# Nanobody edits on a DUF1433 domain surface: questions and answers

The surface this nanobody covers is a sheet of strands edged by a short helix and a few loops. It mixes greasy patches with many small polar side chains, and a few acidic ones sit among them. The target is the DUF1433 domain-containing protein from the Bacillus cereus group. Every structure and every binding outcome below is computed; none has been measured at the bench.

Target sequence: MTIIIIFFIGWCKNENNKEEEIINKAKEETIQYFKKTEGIDVTITDHEFGPKDFQTISISGYVTNDKTKEFTASVQYANNYHIGSISTTKNLELKN

Starting binder sequence: QVQLQESGGGLVQAGGSLRLSCAASGRLSSNPEMAWFRQTPGKEREFVAAINWKSGNALYADSVKGRLTISRGNAKNTVSLQMNVLKPDDTAVYYCAALDLEVGKPSYYWGQGTQVTVSS

Modelled complex:
């Protein structure tokens, strides 16, 4: 009985953790993109899943140590977490 | 505020080609992502291809690589989908989609769809 209950709780936790895994990977991919492509360290502030059929999550944040330089990136989590596009405030100019 | 209009659908024999177009009316941001999805009755919409308008970088579903090509169209805020070597399994309603990404405010848009029918 107890072993079965613990296993069932583990299954429920694993199901709820799938969204958390997507969020964490999307955040990490966004941080790595800015570091590798732009040479910028960023701090993540928010995420938002798009409609189910888009299979996209938006990741928002700012340049570390300059909260006036903000961005939002789209991450295609069903397509290897590719960054689809990035929008920024006017005071944040990206090379790419 | 943004409206998407597809065109170019129709009936074609297997092995044939079609070119779909999608034009956006209204104002998109400077860096939208535009995409094609398709849907058969009773199924959820399936991602086909996407292109970042500013960079021109494209992504494809594995099932369509090598046969379908997404590109920026000749007119501003227009994308196209070149469809080659069409198969009956490609029969679907094809939807244009756009993600207009502003800082902190993503917006998602769907077109009305255009029917593609591939006969054997």
């Amino acid at each position: 009985m107890t072993i079965i209950i613990i296993f069932f709780i583990g299954w429920c936790k694993n199901e709820n953790n799938k969204e958390e895994e997507i969020i964490n990977k999307a955040k990490e991919e966004t941080i790595q993109y800015f570091k590798k492509t732009e040479g910028i360290d960023v701090t993540i502030t928010d995420h938002e899943f798009g409609p189910k059929d888009f299979q996209t999550i938006s990741i928002s944040g700012y340049v570390t140590n300059d909260k006036t330089k903000e961005f939002t990136a789209s991450v295609q989590y069903a397509n290897n977490y590719h960054i689809g596009s990035i929008s920024t405030t006017k005071n944040l100019e990206l090379k790419n | 505020q943004v409206q998407l209009q597809e065109s170019g659908g129709g009936l074609v024999q297997a092995g044939g080609s079609l070119r779909l177009s999608c034009a956006a009316s209204g104002r998109l941001s400077s860096n939208p992502e535009m995409a094609w999805f398709r849907q058969t009755p009773g199924k959820e919409r399936e991602f086909v291809a996407a292109i970042n308008w500013k960079s021109g970088n494209a992504l494809y579903a594995d099932s369509v690589k090598g046969r379908l090509t997404i590109s920026r169209g000749n007119a501003k805020n227009t994308v196209s989908l070149q469809m080659n070597v069409l198969k009956p399994d490609d029969t679907a309603v094809y939807y244009c989609a756009a993600l207009d990404l502003e800082v902190g405010k993503p917006s998602y848009y769907w077109g009305q769809g255009t029917q593609v029918t591939v006969s054997s």

Numbering runs sequentially along each chain, so binder positions may differ from standard antibody numbering.

In the starting model, the binder's third loop (CDR3) does much of the covering. L101 lies against target T72, A73, S85, I86 and S87, and its backbone hydrogen-bonds to S87. V103 rests on E70, F71, S87 and T88, while Y108 covers G50, P51 and F54. The backbone of G104 hydrogen-bonds to T72. In CDR1, the N31 side chain hydrogen-bonds to the backbone of I86, and E33 hydrogen-bonds to Q76. CDR2 contributes L59, against H82. Framework residues F37 and W110 help to enclose F54.

Each trial below applies one edit to the parent sequence, meaning the best design so far. An edit joins the parent only if its prediction is better.

## Trial 1: A58T

Binder A58 sits in CDR2, beside L59, and has no steady contact with the target. The edit swaps a small apolar side chain for a slightly larger one with a hydroxyl group.

What would you expect if A58T were applied to the binder and then tested against the target?

Prediction: Expect stronger binding. T58 joins the parent sequence.

T58 has no steady target contact either, so the contacts do not explain the gain. Any benefit is presumably indirect.

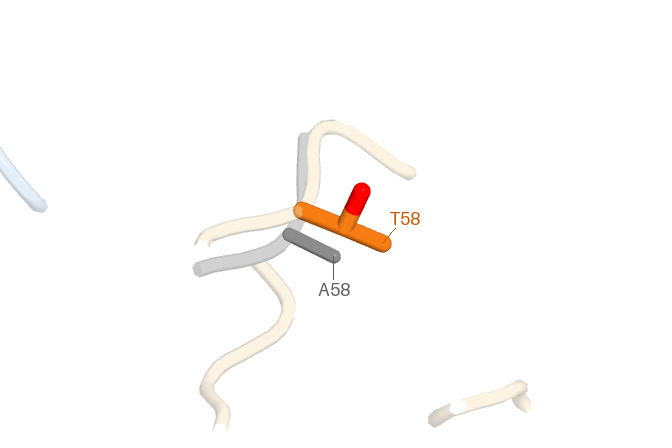
Close-up of A58T, with the old side chain in gray and the new one in orange; target residues would be blue, but none is close enough to be drawn. Dashes in these pictures mark polar contacts in a single prediction; a bond that most other predictions lack is treated as absent in the text.

## Trial 2: L99S

Binder L99, early in CDR3, lightly touches target F54, T56 and S74. The edit replaces its branched, greasy side chain with a small polar one.

Does L99S confer improved recognition of the target?

Prediction: No, recognition worsens by a large margin. L99 stays.

S99 keeps only a slight touch on F54, and nearby L101 loses its contacts with I86 and S87. Serine is probably too small and too polar to replace leucine here, and the damage reaches beyond the edited position.

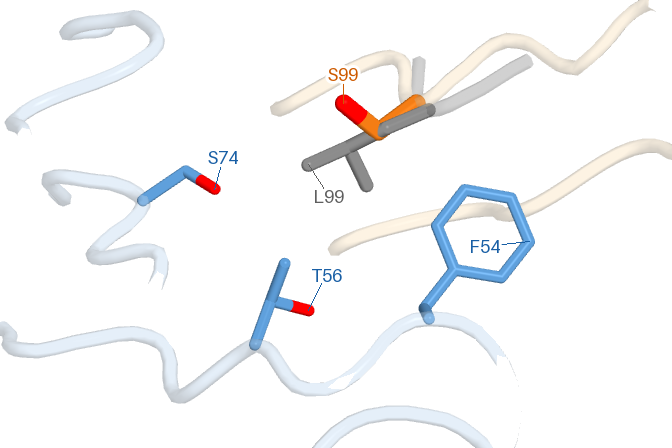
Close-up of L99S, with target residues F54, T56 and S74.

## Trial 3: L101I

Binder L101, in the middle of CDR3, lies against target T72, A73, I86 and S87. Isoleucine has the same number of atoms and is just as greasy, but it branches closer to the backbone.

What's the effect of L101I on binding to the target?

Prediction: Negative. L101 stays.

I101 still rests on T72 and A73 and picks up S74, but it no longer covers I86 or S87. Since greasiness hardly changes, the shape of the side chain is the likelier cause.

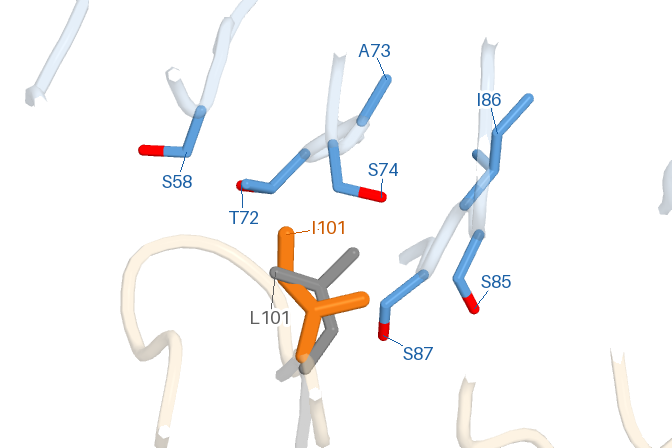
Close-up of L101I, with target residues S58, T72, A73, S74, S85, I86 and S87.

## Trial 4: P106A

Binder P106, late in CDR3, makes only slight contact with target E48 and S58. The edit trades a rigid ring for a small methyl group.

What would you expect if P106A were applied to the binder and then tested against the target?

Prediction: Expect stronger binding. A106 joins T58 in the parent sequence.

A106 touches S58 lightly and loses E48, so direct contact shrinks and cannot account for the gain. Alanine restricts the backbone less than proline does, which may let the loop settle better.

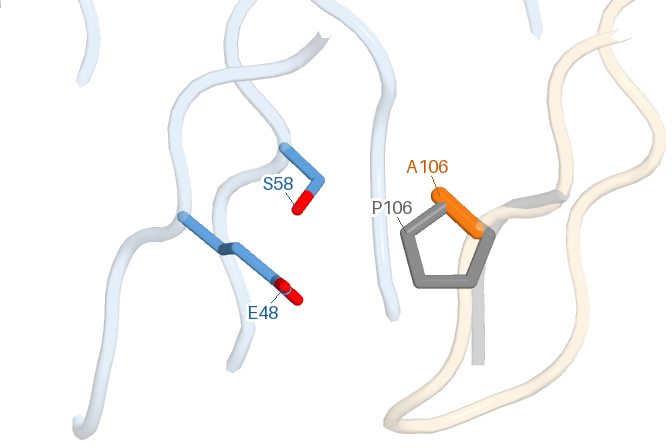
Close-up of P106A, with target residues E48 and S58.

## Trial 5: Y108L

Binder Y108, near the end of CDR3, spreads its aromatic ring over target G50, P51, F54 and T56. Leucine is also greasy, but it has no ring and no hydroxyl.

Does Y108L confer improved recognition of the target?

Prediction: No, recognition worsens by a large margin. Y108 stays.

The model does not settle on a reliable placement for this variant, so there are no new contacts to interpret. Greasiness alone apparently cannot stand in for the aromatic ring.

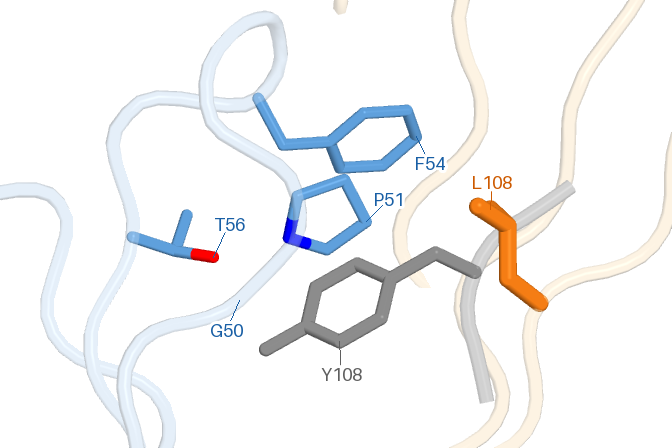
Close-up of Y108L, with target residues G50, P51, F54 and T56.

## Trial 6: Y108K

The same binder residue, Y108, again covers target G50, P51, F54 and T56. This time the replacement is a long, flexible side chain with a positive charge.

What's the effect of Y108K on binding to the target?

Prediction: Negative, and strongly so. Y108 stays.

Once more the modelled complex is too uncertain for its contacts to be read. Lysine, like leucine, lacks the ring, and its charge is a poor match for a patch built around P51 and F54.

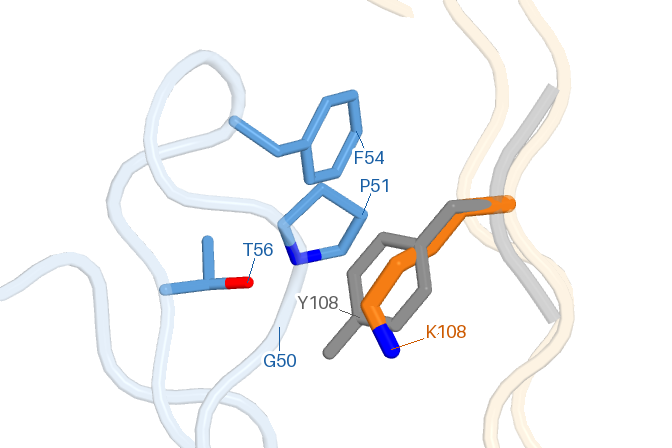
Close-up of Y108K, with target residues G50, P51, F54 and T56.

## Trial 7: L99P

Binder L99 has light contact with target F54, T56 and S74. Proline keeps the position apolar, but it is more compact and stiffens the backbone.

What would you expect if L99P were applied to the binder and then tested against the target?

Prediction: Expect much weaker binding. L99 stays.

P99 still grazes F54 and S74, and now S85, yet L101 loses its contact with I86, as it does with L99S. Because proline is apolar, polarity cannot be the whole story at this position. Both replacements are smaller than leucine, and both disturb L101.

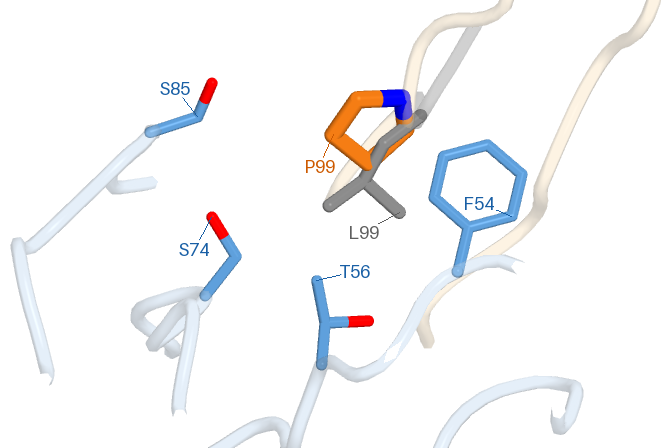
Close-up of L99P, with target residues F54, T56, S74 and S85.

## Trial 8: V103Y

Binder V103, in CDR3, rests on target E70, F71, S87 and T88. Tyrosine brings a large aromatic ring to a place held by a compact greasy side chain.

Does V103Y confer improved recognition of the target?

Prediction: No, recognition worsens by a large margin. V103 stays.

Y103 keeps only a faint touch on S87. The ring is probably too bulky for the space valine fills.

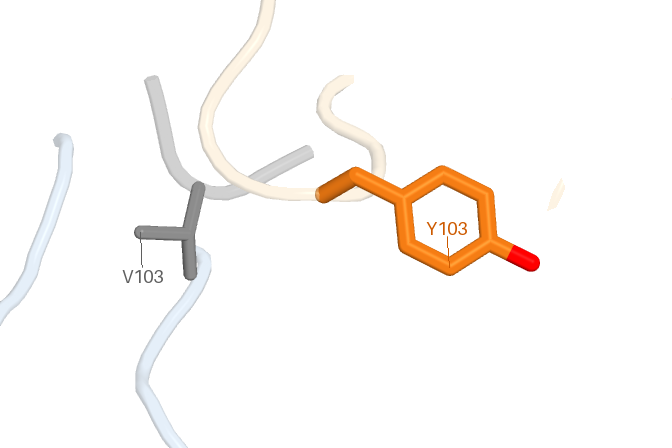
Close-up of V103Y, with the old binder laid onto the new pose; no target residue is close enough to be drawn.

## Trial 9: V103R

Binder V103 has the same contacts here: target E70, F71, S87 and T88. Arginine is long and positively charged, and acidic E70 is close by.

What's the effect of V103R on binding to the target?

Prediction: Negative, and strongly so. V103 stays.

No salt bridge to E70 appears. R103 keeps only a backbone hydrogen bond to S87. L99 now rests on S74 and the backbone of G104 bonds to S87, but the backbone bond from L101 to S87 is gone. These gains evidently do not make up for the lost valine packing.

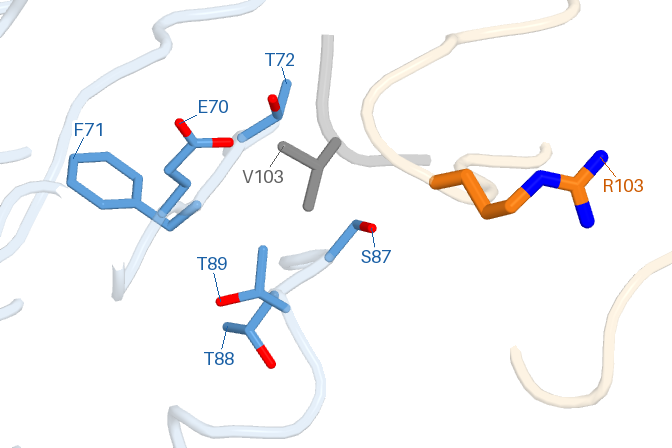
Close-up of V103R, with target residues E70, F71, T72, S87, T88 and T89.

## Trial 10: A98L

Binder A98, at the start of CDR3, lightly touches target F54. The edit enlarges a small apolar side chain into a bigger one.

What would you expect if A98L were applied to the binder and then tested against the target?

Prediction: Expect roughly unchanged binding. A98 stays.

L98 has the same light touch on F54 and nothing more. The added greasy bulk seems not to reach the target usefully.

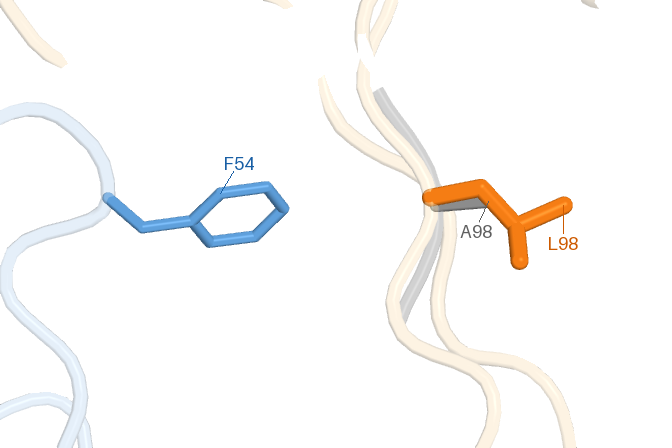
Close-up of A98L, with target residue F54.

## Trial 11: Y109F

Binder Y109 follows Y108 in CDR3 but only skims target F54. Phenylalanine keeps the ring and drops the hydroxyl.

Does Y109F confer improved recognition of the target?

Prediction: No; recognition is essentially unaffected. Y109 stays.

F109 skims F54 just as before. The hydroxyl therefore appears to matter little here.

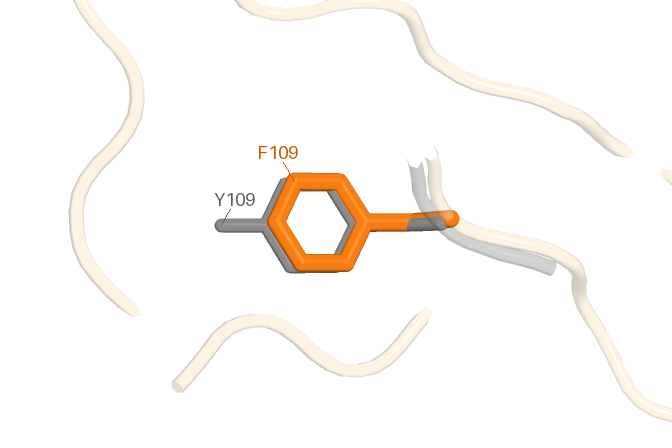
Close-up of Y109F; no target residue is close enough to be drawn.

## Trial 12: L59Y

Binder L59, in CDR2, lies against target N79 and H82. The edit puts an aromatic ring with a hydroxyl in place of a branched greasy chain.

What's the effect of L59Y on binding to the target?

Prediction: Neutral. L59 stays.

Y59 keeps H82 and gives up N79. The contact with H82 may be enough to hold binding level, since either side chain can supply it.

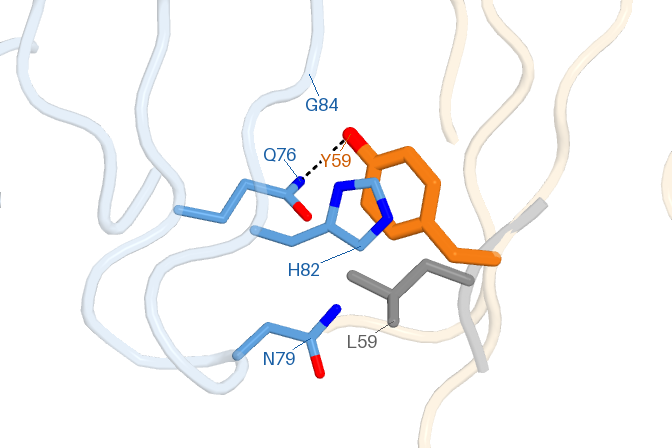
Close-up of L59Y, with target residues Q76, N79, H82 and G84.

## Trial 13: S30K

Binder S30, in CDR1, has no steady contact with the target. Lysine adds length and a positive charge.

What would you expect if S30K were applied to the binder and then tested against the target?

Prediction: Expect roughly unchanged binding. S30 stays.

K30 finds no steady partner on the target either, which fits the flat result.

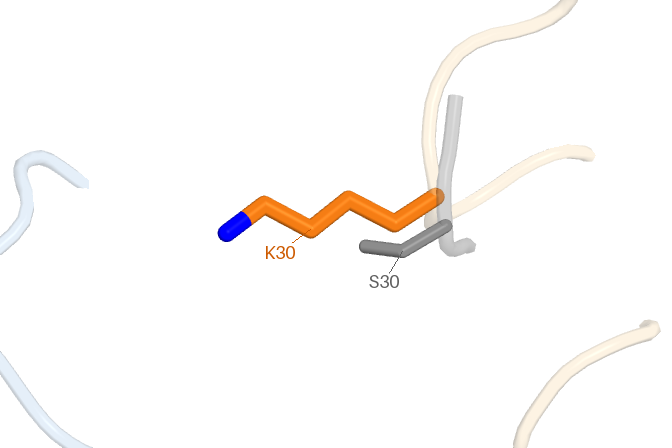
Close-up of S30K; no target residue is close enough to be drawn.

## Trial 14: Y108E

Binder Y108 covers target G50, P51, F54 and T56. Glutamate removes the ring and adds a negative charge, with target D53 and E48 in the same region.

Does Y108E confer improved recognition of the target?

Prediction: No, recognition worsens by a large margin. Y108 stays.

E108 still rests on P51 and F54 but loses G50 and T56. A charged chain without a ring probably covers this greasy patch less well.

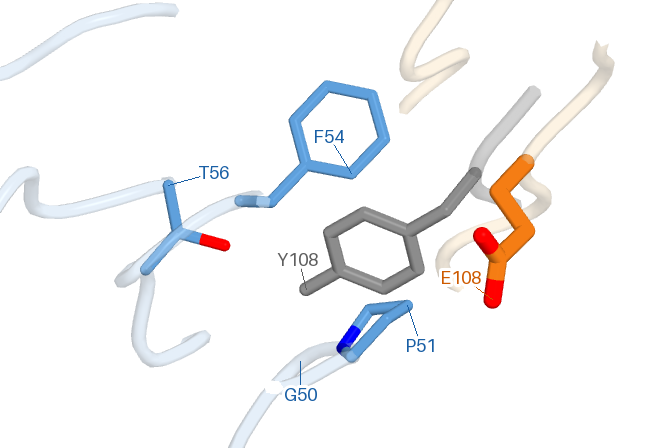
Close-up of Y108E, with target residues G50, P51, F54 and T56.

## Trial 15: Y109N

Binder Y109 skims target F54. Asparagine is smaller and polar, and it has no ring.

What's the effect of Y109N on binding to the target?

Prediction: Negative. Y109 stays.

N109 still skims F54, so the target contacts do not explain the loss. Since phenylalanine is tolerated here, the missing aromatic ring is a reasonable suspect.

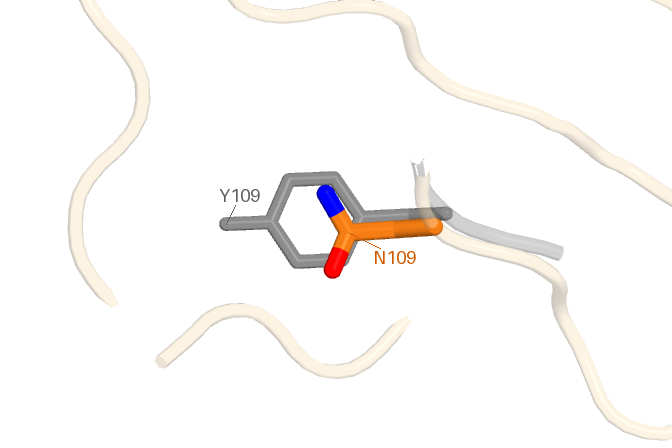
Close-up of Y109N; no target residue is close enough to be drawn.

## Trial 16: G104R

Binder G104, in CDR3, has no side chain, but its backbone hydrogen-bonds to target T72. Arginine adds a long positive chain near acidic E70.

What would you expect if G104R were applied to the binder and then tested against the target?

Prediction: Expect roughly unchanged binding. G104 stays.

R104 forms a salt bridge with E70 and keeps the backbone bond to T72, yet no gain follows. The contacts do not show what offsets the new bridge.

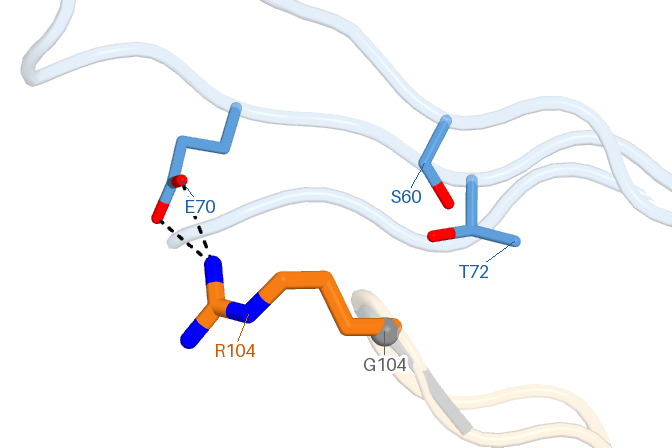
Close-up of G104R, with target residues S60, E70 and T72.

## Trial 17: P32G

Binder P32 lies in CDR1 between N31 and E33, both of which face the target, but it has no steady contact itself. The edit replaces the most rigid residue with the most flexible.

Does P32G confer improved recognition of the target?

Prediction: Yes, recognition improves. G32 joins T58 and A106 in the parent sequence.

G32 only brushes S85, but its neighbors gain: N31 now rests on S87, and E33 adds a hydrogen bond to S74. The extra flexibility may let both residues sit better against the target.

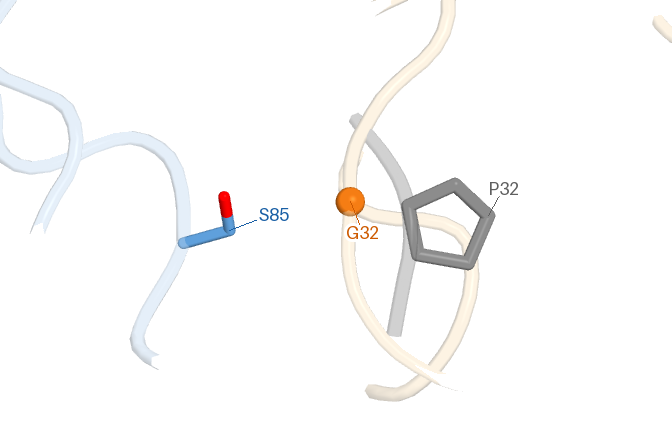
Close-up of P32G, with target residue S85.

## Trial 18: Y108R

Binder Y108 still covers target G50, P51, F54 and T56. Arginine is long and positively charged, with several groups able to hydrogen-bond.

What's the effect of Y108R on binding to the target?

Prediction: Negative. Y108 stays.

R108 rests on P51 and F54 and hydrogen-bonds to T56 and S58. Elsewhere, the R45 backbone bonds to Q55 and F47 gains Q76, but E33 loses its bonds to S74 and Q76, and R45 no longer rests on D53. The new polar contacts apparently do not repay the loss of the ring and of E33's bonds.

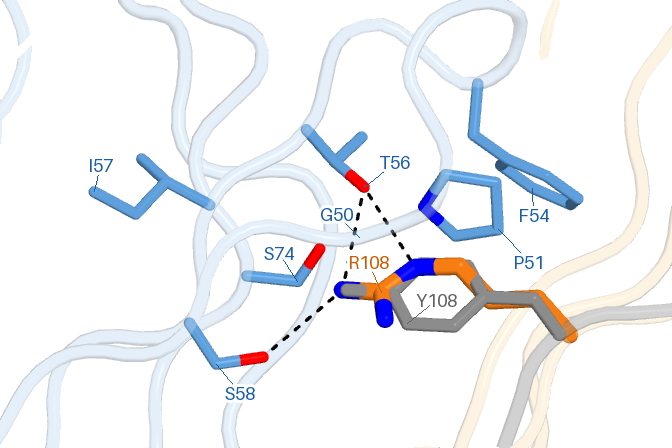
Close-up of Y108R, with target residues G50, P51, F54, T56, I57, S58 and S74.

## Trial 19: V103S

Binder V103 now rests on target E70, F71, S87, T88 and T89. Serine is a little smaller than valine, and polar.

What would you expect if V103S were applied to the binder and then tested against the target?

Prediction: Expect much weaker binding. V103 stays.

S103 leaves only a faint touch on S87, and the L101 backbone bond to S87 is lost. Serine likely offers too little greasy surface to fill valine's place.

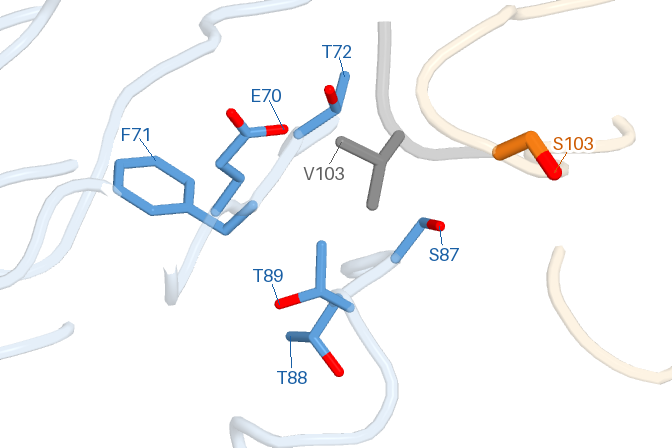
Close-up of V103S, with target residues E70, F71, T72, S87, T88 and T89.

## The best design

The best design overall is the parent sequence that includes A58T/P106A/P32G. It is predicted to bind far better than the starting binder.

Final binder sequence: QVQLQESGGGLVQAGGSLRLSCAASGRLSSNGEMAWFRQTPGKEREFVAAINWKSGNTLYADSVKGRLTISRGNAKNTVSLQMNVLKPDDTAVYYCAALDLEVGKASYYWGQGTQVTVSS

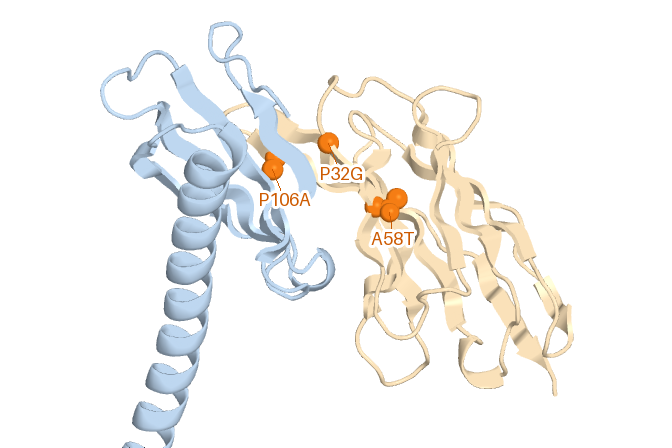
The whole final complex, with the target in pale blue, the binder in pale orange, and the side chains that differ from the start shown as orange spheres.

## What this target wants from a binder

The predictions favor a CDR3 that keeps greasy and aromatic side chains in particular places. At 108 they favor tyrosine over target G50, P51, F54 and T56: leucine, lysine, glutamate and arginine all fall short, even when arginine gains hydrogen bonds. At 103 they favor compact, greasy valine against E70, F71, S87 and T88, and they disfavor a bulky ring, a positive charge or a small polar group.

Leucine is favored at 99, where both smaller replacements do badly, and at 101, where even isoleucine costs binding. At 109 an aromatic ring seems to be what counts, with or without its hydroxyl. Position 59 accepts leucine or tyrosine against H82.

In CDR1, E33 is best left free to hydrogen-bond with S74 and Q76, and glycine at 32 is favored over proline. Threonine at 58 and alanine at 106 are favored too, though their contacts do not show why.

Two cautions follow. A new salt bridge, such as the one from R104 to E70, need not improve the prediction. Nor does extra bulk or charge help at 98 or 30, where it finds no new hold on the target. What the predictions most disfavor is giving up the greasy CDR3 contacts in exchange for polar or charged ones.